Side-chain choices in a minibinder against RsmD

The site considered here on RsmD, a bacterial 16S rRNA (guanine(966)-N(2))-methyltransferase, poses a problem of mixed chemistry. Its helices and a nearby loop set nonpolar residues among charged ones, so a binder must cover greasy surface without leaving polar groups cut off from both water and partners.

Target sequence: MRVIAGHAHGRKLKAPRGLKTRPASARARQSIFSRLETALDFEVLRVLDLFAGSGSLGIEALSRGAAHATFVDSSRPATRTIRENLGELGLGERARVLTADVLRALSALALENQRFGLVFVDPPYARDISATVLYALAEGGLVEPGGWVVVRQSRRAPAPPEGPVALPQFKVAVIGDHRIAFYRRPNNGAEEN

Starting binder, 63 residues: KKTKKQKVEEFILRLFFLSVILQVAREKSKSKEDLAKNLEWFNRIMKQLKKDIEEFIEKVKAE

The two are predicted to dock like this:
Amino acid sequence: MRVIAGHAHGRKLKAPRGLKTRPASARARQSIFSRLETALDFEVLRVLDLFAGSGSLGIEALSRGAAHATFVDSSRPATRTIRENLGELGLGERARVLTADVLRALSALALENQRFGLVFVDPPYARDISATVLYALAEGGLVEPGGWVVVRQSRRAPAPPEGPVALPQFKVAVIGDHRIAFYRRPNNGAEEN
Amino acid sequence: KKTKKQKVEEFILRLFFLSVILQVAREKSKSKEDLAKNLEWFNRIMKQLKKDIEEFIEKVKAE
């Protein structure tokens, strides 16, 4: 698979050895990022790539100019591959890679007062915990005001979660074999002052 | 639309996250302020989970 656009466009990404991964297709990645670039200022964008796999989504964001990306995957082969891809692309200084359970990583990031303008959620098909992850993101204050969360599922998966009140779903798109659900934290005191 | 079993499974996962918050609070809090912040966060999530369970109980009773 290759980076579609930006500084690293056309560069090949390694996949984790011995693991079956289901990276988003080039068509799905292009469609997602066309929408994101219309809505978000990449020069100041901090990205969180959960269940990152090869890191294709977070790396695409970095290539398109995102300021920083944090990658989380519980698989050591996956995070090793992400670090290799980042190193070969010269993107390592704008990246943080965590080998951890996603929910534990979210709790630790919240304790660090980390905030993100864009979060990718791509859990394994067999154990889709995206509803729980959305609640954790909202409750942890991990999504900046106006920030987006993008959940990827198989087209055949159950309907995507509606989301917490603080992080409502606003769009669902089907692109090939992918169902992509979009959630956004409202701007400026949606809850209160 | 989720089945009743799927909804309960969501509650189980949210309880697991509450336990993770406490584990992280125990392991990573560096000050009284950090501990208080983590416990307040735990309490906010627990209150929301209780509210969601109460709402679910009412839906089950209304069927």

Every structure below was modelled, and every outcome is a prediction drawn from a modelled interface, not a measurement. Each trial made substitutions in the best design so far, beginning with a starting binder that could not be placed reliably on the target.

Trial 1. With Q23W in the binder's first helix and W41M in its second, the predicted interaction with the target suffered. One substitution added a bulky ring and the other removed one. Neither this variant nor the start had a trustworthy pose, so contacts could not explain the result. The start was retained.

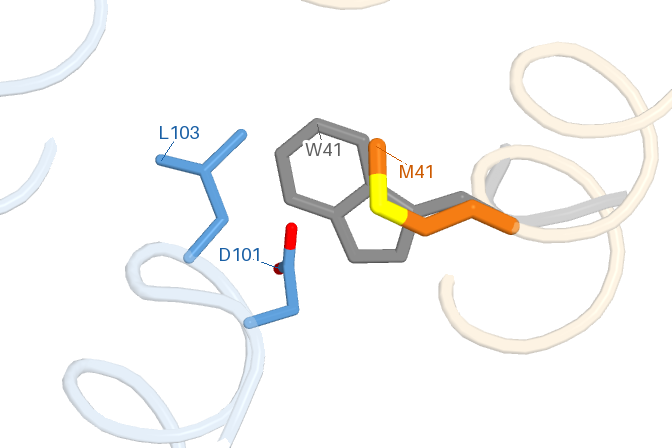
W41M near target Asp101 and Leu103, with the old binder laid onto the new pose, the old side chain gray, the new one orange and target residues blue. Here and below, any dashes link polar atoms that lie close in one sampled model; the text follows the consensus of the predictions, so the two can differ.

Trial 2. The W41F variant was set against the start, and its predicted binding was far superior. The binder now took a definite position, with Phe41 resting against target Ala110, Leu111 and Gly140. A phenyl ring may have fitted this nonpolar patch more easily than the larger indole of tryptophan. W41F was carried forward.

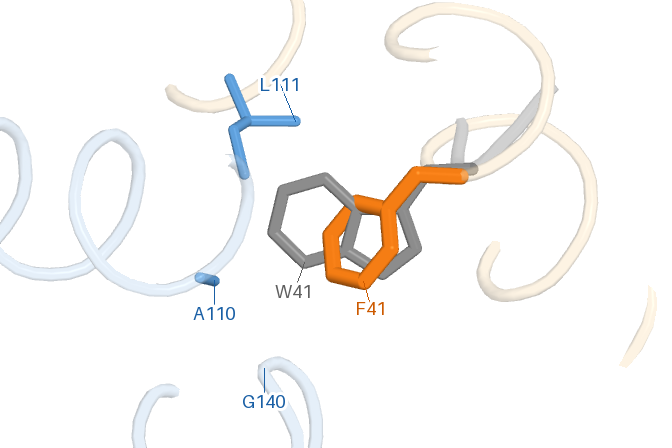
W41F beside target Ala110, Leu111 and Gly140, with the old binder laid onto the new pose.

Trial 3. I21Y in the first helix and I45R in the second were together expected to improve binding. Binder Ile21 had only grazed target Ser107 and Leu111, whereas Tyr21 lay against both and Ala110, with a backbone hydrogen bond to Ser107. Binder Arg45 kept isoleucine's contact with target Glu139, adding a salt bridge and a hydrogen bond to its backbone. Binder Phe41 meanwhile lost target Ala110 and Leu111. Either substitution could have supplied the gain, and both were kept.

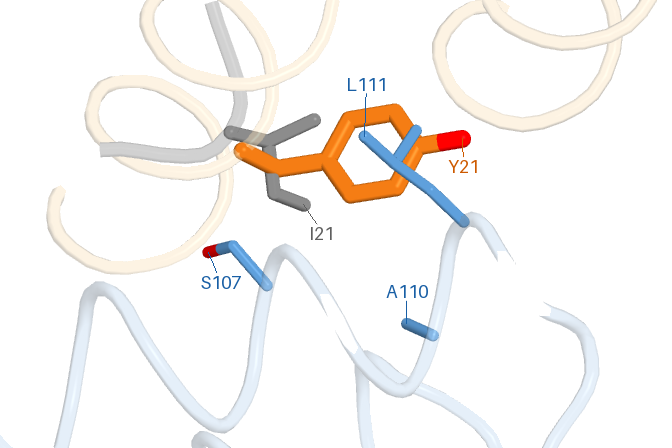
I21Y with target Ser107, Ala110 and Leu111.

Trial 4. Binding was computed for F16Q with R45Y, a pair that hurt it greatly. In the first helix, binder Phe16 had covered target Leu103 and Thr132, but Gln16 found no lasting partner. Binder Tyr45 still touched target Glu139, without the salt bridge or hydrogen bond. The pose also shifted, making the damage hard to assign. Neither substitution was kept.

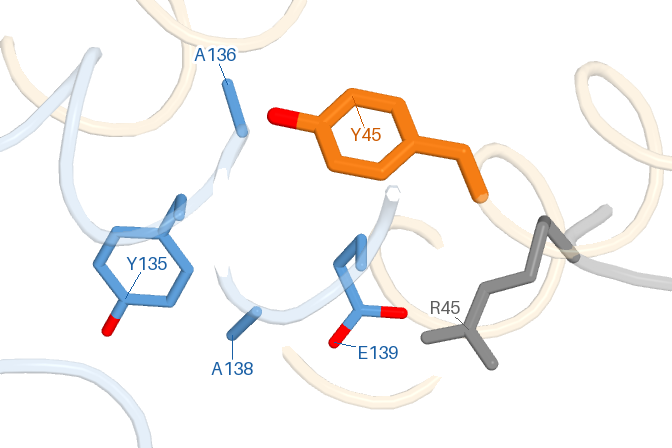
R45Y with target Tyr135, Ala136, Ala138 and Glu139.

Trial 5. R14H, in the first helix, gave a binder predicted to be far looser than the best design so far. Binder Arg14 had leaned on target Tyr135 and Glu139, forming a salt bridge with the latter. His14 stayed against Tyr135 but offered Glu139 only a hydrogen bond. Shorter and mostly uncharged, histidine probably could not replace the ion pair, and Arg14 stayed.

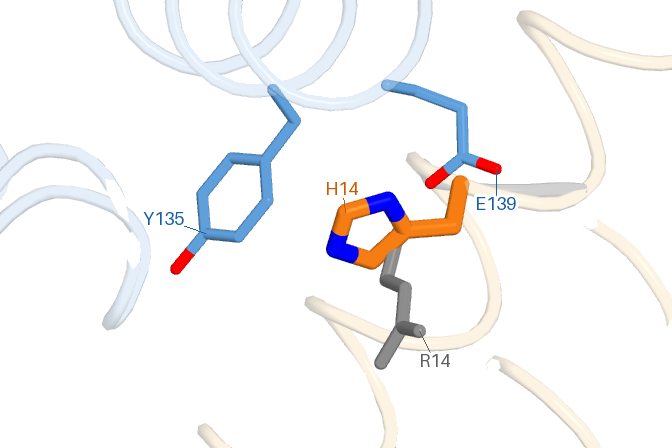
R14H with target Tyr135 and Glu139.

Trial 6. Under K1T, the modelled affinity did not move appreciably. Lys1, in the binder's opening loop, had merely brushed target Glu162, and Thr1 made no persistent contact. A charge on a mobile chain end often contributes little, even near an opposite charge. The substitution was not adopted.

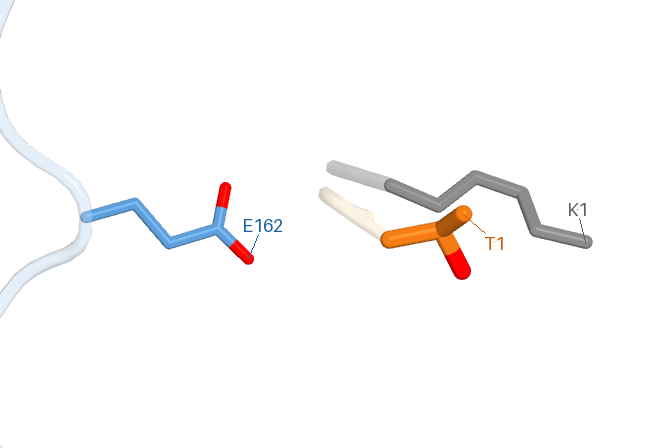
K1T with target Glu162.

Trial 7. With F17V in the first helix, the predicted interaction was essentially unaffected. Binder Phe17 had spanned target Ser107, Ala136, Glu139 and Gly140, while Val17 met Tyr135, Ala136 and Glu139. A smaller nonpolar group apparently sufficed, even though binder Lys2 and Glu10 lost some contacts. Phe17 was retained.

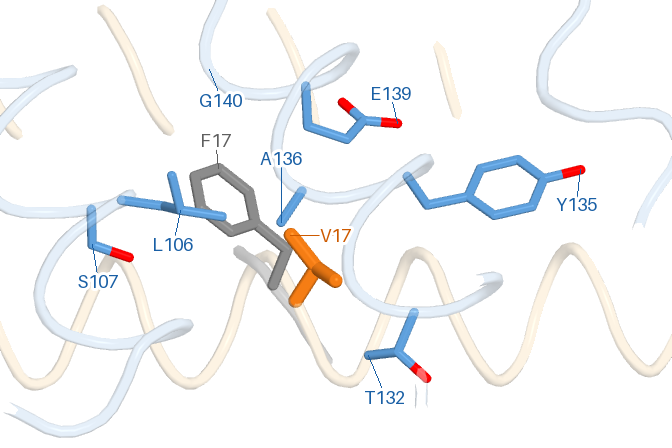
F17V with target residues including Ser107, Tyr135, Ala136, Glu139 and Gly140.

Trial 8. The R45E variant was compared with the best design so far, and its computed binding was far inferior. Binder Arg45 had held both the side chain and backbone of target Glu139; with Glu45, no dependable pose remained. Repulsion between two carboxylates was the likely cause, and Arg45 stayed.

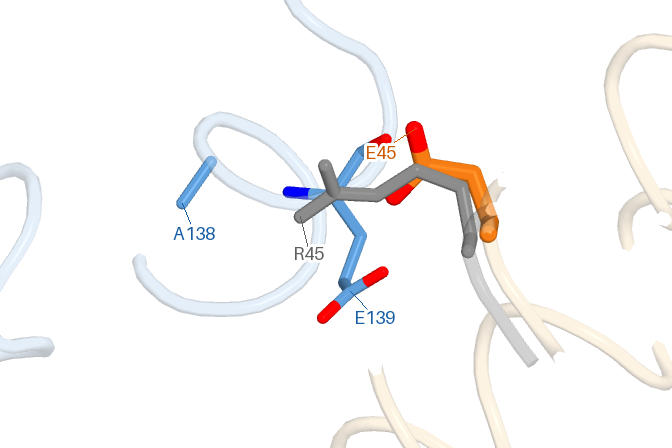
R45E with target Ala138 and Glu139.

Trial 9. F41D was expected to weaken binding. Binder Phe41 had sat against target Gly140, whereas Asp41 engaged nothing consistently, and binder Arg45 lost its packing against target Glu139. Glycine leaves backbone exposed for a ring to cover, a job probably ill suited to a small, well-hydrated acid. New contacts from binder Leu18 and Ala25 did not compensate, so Phe41 remained.

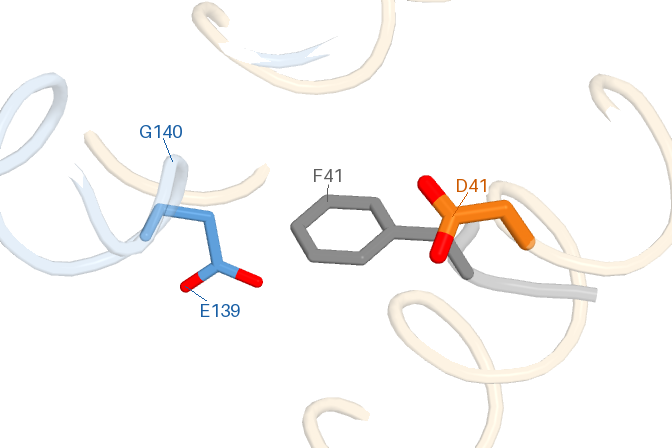
F41D with target Glu139 and Gly140.

Trial 10. Binding was modelled for K2R with F16E, which together helped it. In the binder's opening loop, Arg2 preserved lysine's hydrogen bonds to target Tyr135 and the Gly163 backbone, and added a salt bridge to its contact with Glu162. Binder Glu16 still touched target Leu103 but gave up Thr132. The new ion pair was a plausible source of the gain, though neither substitution was tested alone. Both were carried forward.

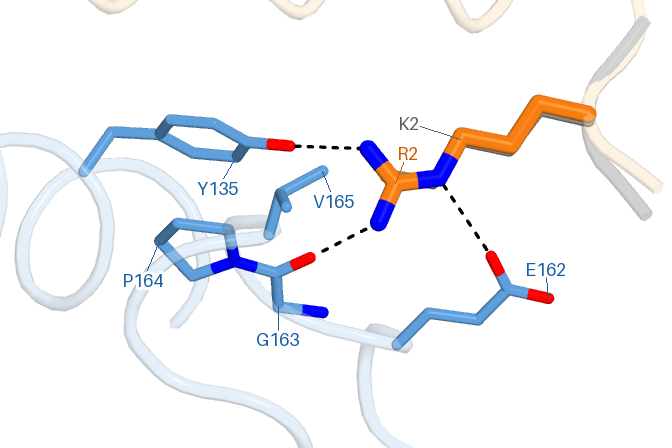
K2R with target Tyr135 and the stretch from Glu162 to Val165.

Trial 11. L13N with R14F, neighbors in the first helix, made the predicted binding much looser. Binder Leu13 had nestled against target Ala131, Thr132 and Tyr135; Asn13 lost Ala131 and hydrogen-bonded to Thr132. Binder Phe14 touched target Glu139 but lost the salt bridge and the contact with Tyr135. Reduced nonpolar burial and lost charge pairing could both have mattered. The pair was discarded.

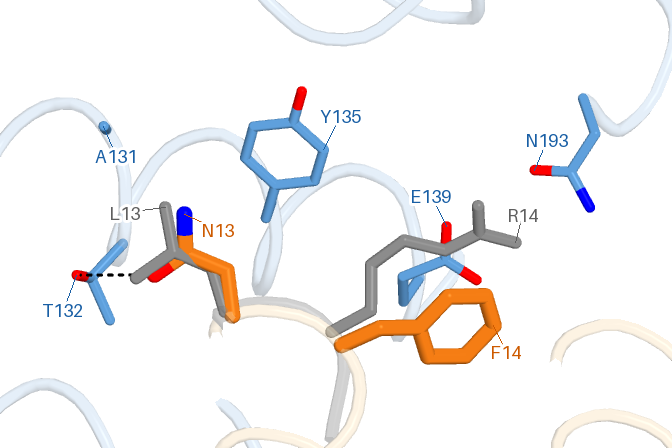
L13N and R14F with target residues including Ala131, Thr132, Tyr135 and Glu139.

Trial 12. Under Y21V and R45K, the computed affinity stayed about level. Binder Val21 still met target Ser107 and Leu111, without the hydrogen bond or the reach to Ala110. Binder Lys45 kept only the hydrogen bond to the backbone of target Glu139. Gains elsewhere may have offset these losses: binder Phe41 returned to target Ala110, and binder Gln23 hydrogen-bonded to target Arg104. The best design so far was unchanged.

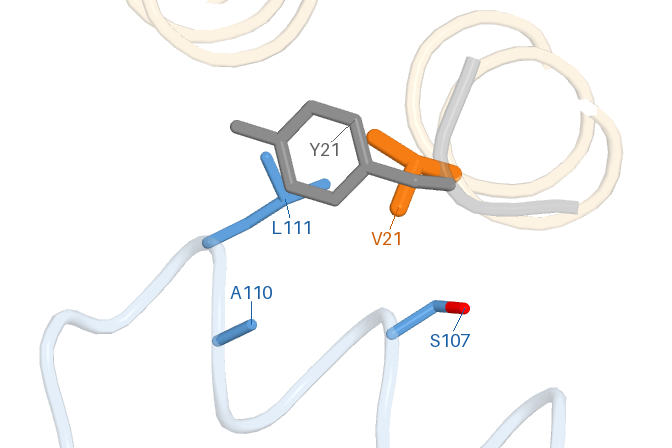
Y21V with target Ser107, Ala110 and Leu111.

Trial 13. With R2W and R45N, the modelled interaction suffered. Binder Trp2 maintained none of arginine's contacts with target Tyr135, Glu162 and Gly163, and binder Asn45 held only the backbone of target Glu139. Lys45 had shown the same reduced contact in a tolerated variant, which cast suspicion on Trp2 without isolating it. Neither substitution was kept.

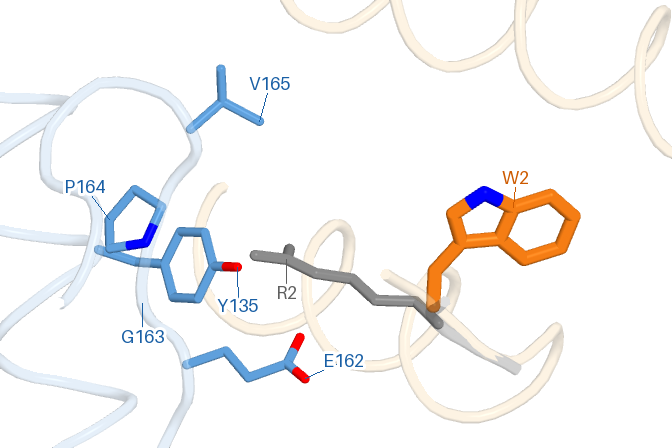
R2W with target Tyr135 and the stretch from Glu162 to Val165.

Trial 14. The variant carrying F17R and L18H was set against the best design so far, and its predicted binding was far inferior. In the first helix, binder Phe17 had covered target Leu106, Ser107, Ala136, Glu139 and Gly140, while binder Leu18 scarcely reached Glu139. Afterward the binder could not be positioned with confidence. Burying a charge in that largely nonpolar patch may have been costly, although His18 could have contributed. Both were dropped.

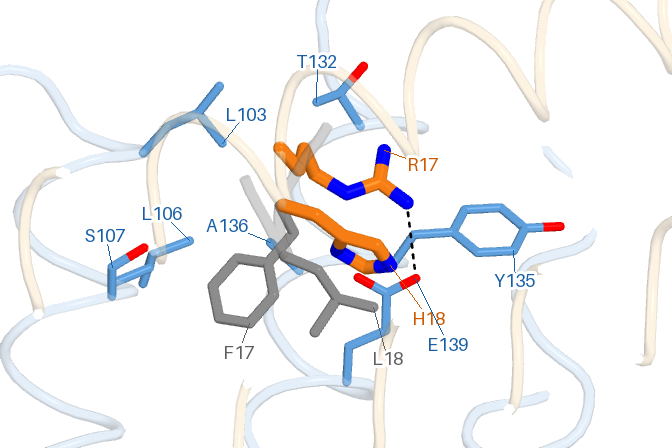
F17R and L18H with target residues including Leu106, Ser107, Ala136 and Glu139.

Trial 15. R14Y with F17Y was expected to weaken binding greatly. Binder Tyr14 lost target Tyr135 and the salt bridge to Glu139, and binder Tyr17 reached only target Ala136 and Glu139. Hydrogen bonds from binder Arg2 to target Tyr135 and from binder Tyr21 to target Ser107 also disappeared. Given trial 5, removing Arg14 might have been enough, leaving the effect of Tyr17 uncertain. Neither was adopted.

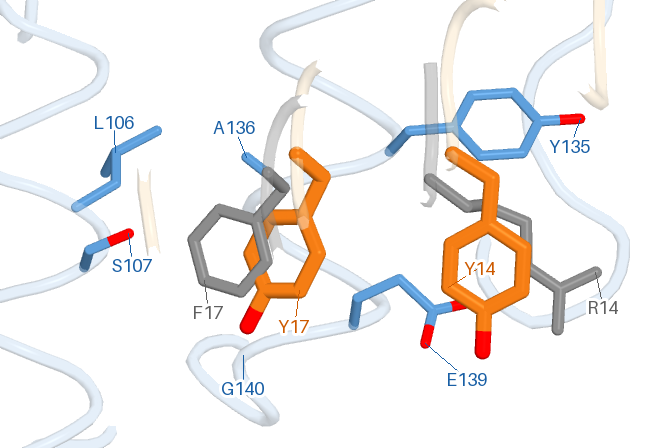
R14Y and F17Y with target residues including Leu106, Tyr135, Ala136 and Glu139.

Trial 16. Binding was computed for E16R with R45E, two charge reversals that together hurt it severely. Binder Glu16 had touched target Leu103, and binder Arg45 had paired with target Glu139, but the variant had no reliable pose. This echoed R45E alone, and restoring the net charge through Arg16 brought no rescue, suggesting that the location of a charge mattered. The pair was rejected.

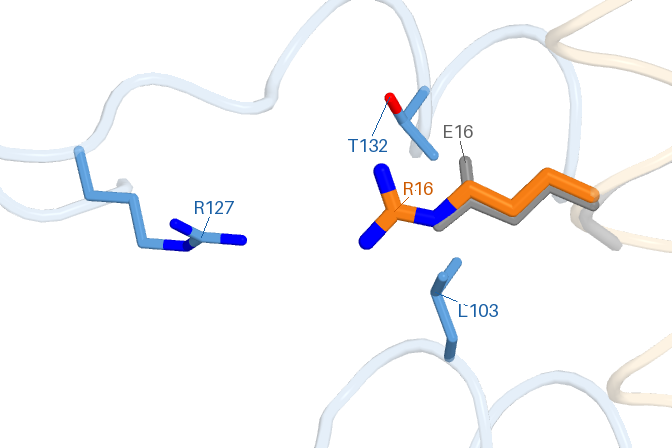
E16R with target Leu103, Arg127 and Thr132.

Trial 17. E10L, in the first helix, left the binder looser in the prediction than the best design so far. Binder Leu10 lay against target Tyr135 just as Glu10 had, but binder Arg2 lost its hydrogen bonds to target Tyr135 and the Gly163 backbone. Glu10 may therefore have helped organize the neighboring polar contacts, and it was retained.

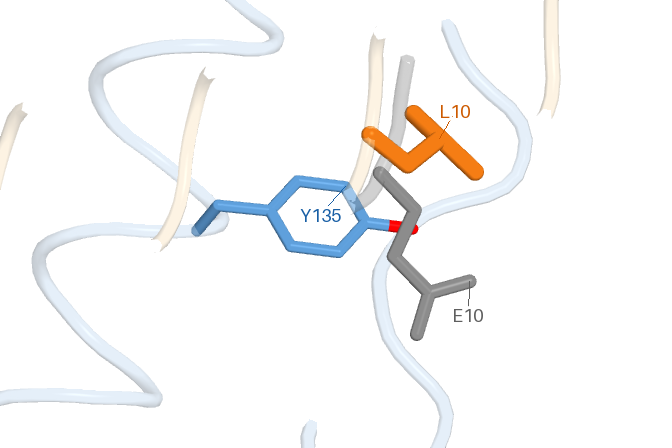
E10L with target Tyr135.

The best design overall was that of trial 10, carrying K2R, F16E, I21Y, W41F and I45R. Its predicted binding ranked far above that of the start, and its interface was modelled with confidence.

Final sequence: KRTKKQKVEEFILRLEFLSVYLQVAREKSKSKEDLAKNLEFFNRRMKQLKKDIEEFIEKVKAE

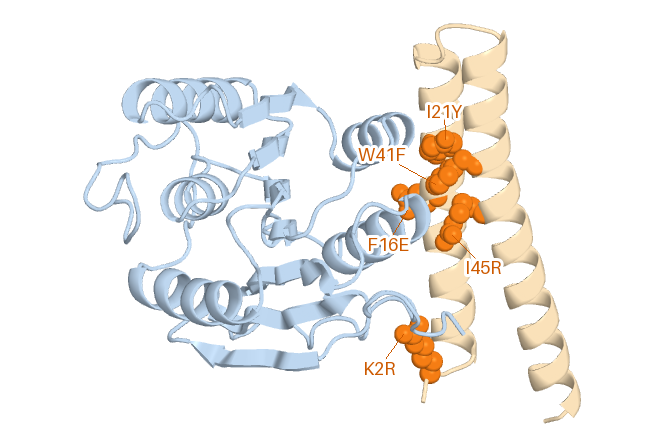
The whole final complex, with the target pale blue, the binder pale orange and side chains that differ from the start as orange spheres.

The predictions favored a nonpolar center on the binder: Leu13 against target Ala131, Thr132 and Tyr135, phenylalanine or valine at position 17 over target Ala136, and Phe41 on target Gly140. Binder position 21 covered target Ser107 and Leu111 as tyrosine, or as valine when paired with Lys45. Binder Val20, Val24, Lys28 and Asn38 extended the packing, and Glu27 paired with target Arg104, but these were never varied.

Around that center, the predictions favored long, positive side chains facing the target's acids. Binder Arg14 against target Glu139 had the clearest support, joined by arginine or perhaps lysine at position 45. Binder Arg2 met target Glu162, apparently aided by binder Glu10. The predictions argued against acids at binder positions 41 and 45, tryptophan at 41, leucine at 10 and every replacement tried for Arg14. Asparagine at 13, arginine at 17 and tryptophan at 2 also looked unfavorable, though only on the evidence of paired substitutions.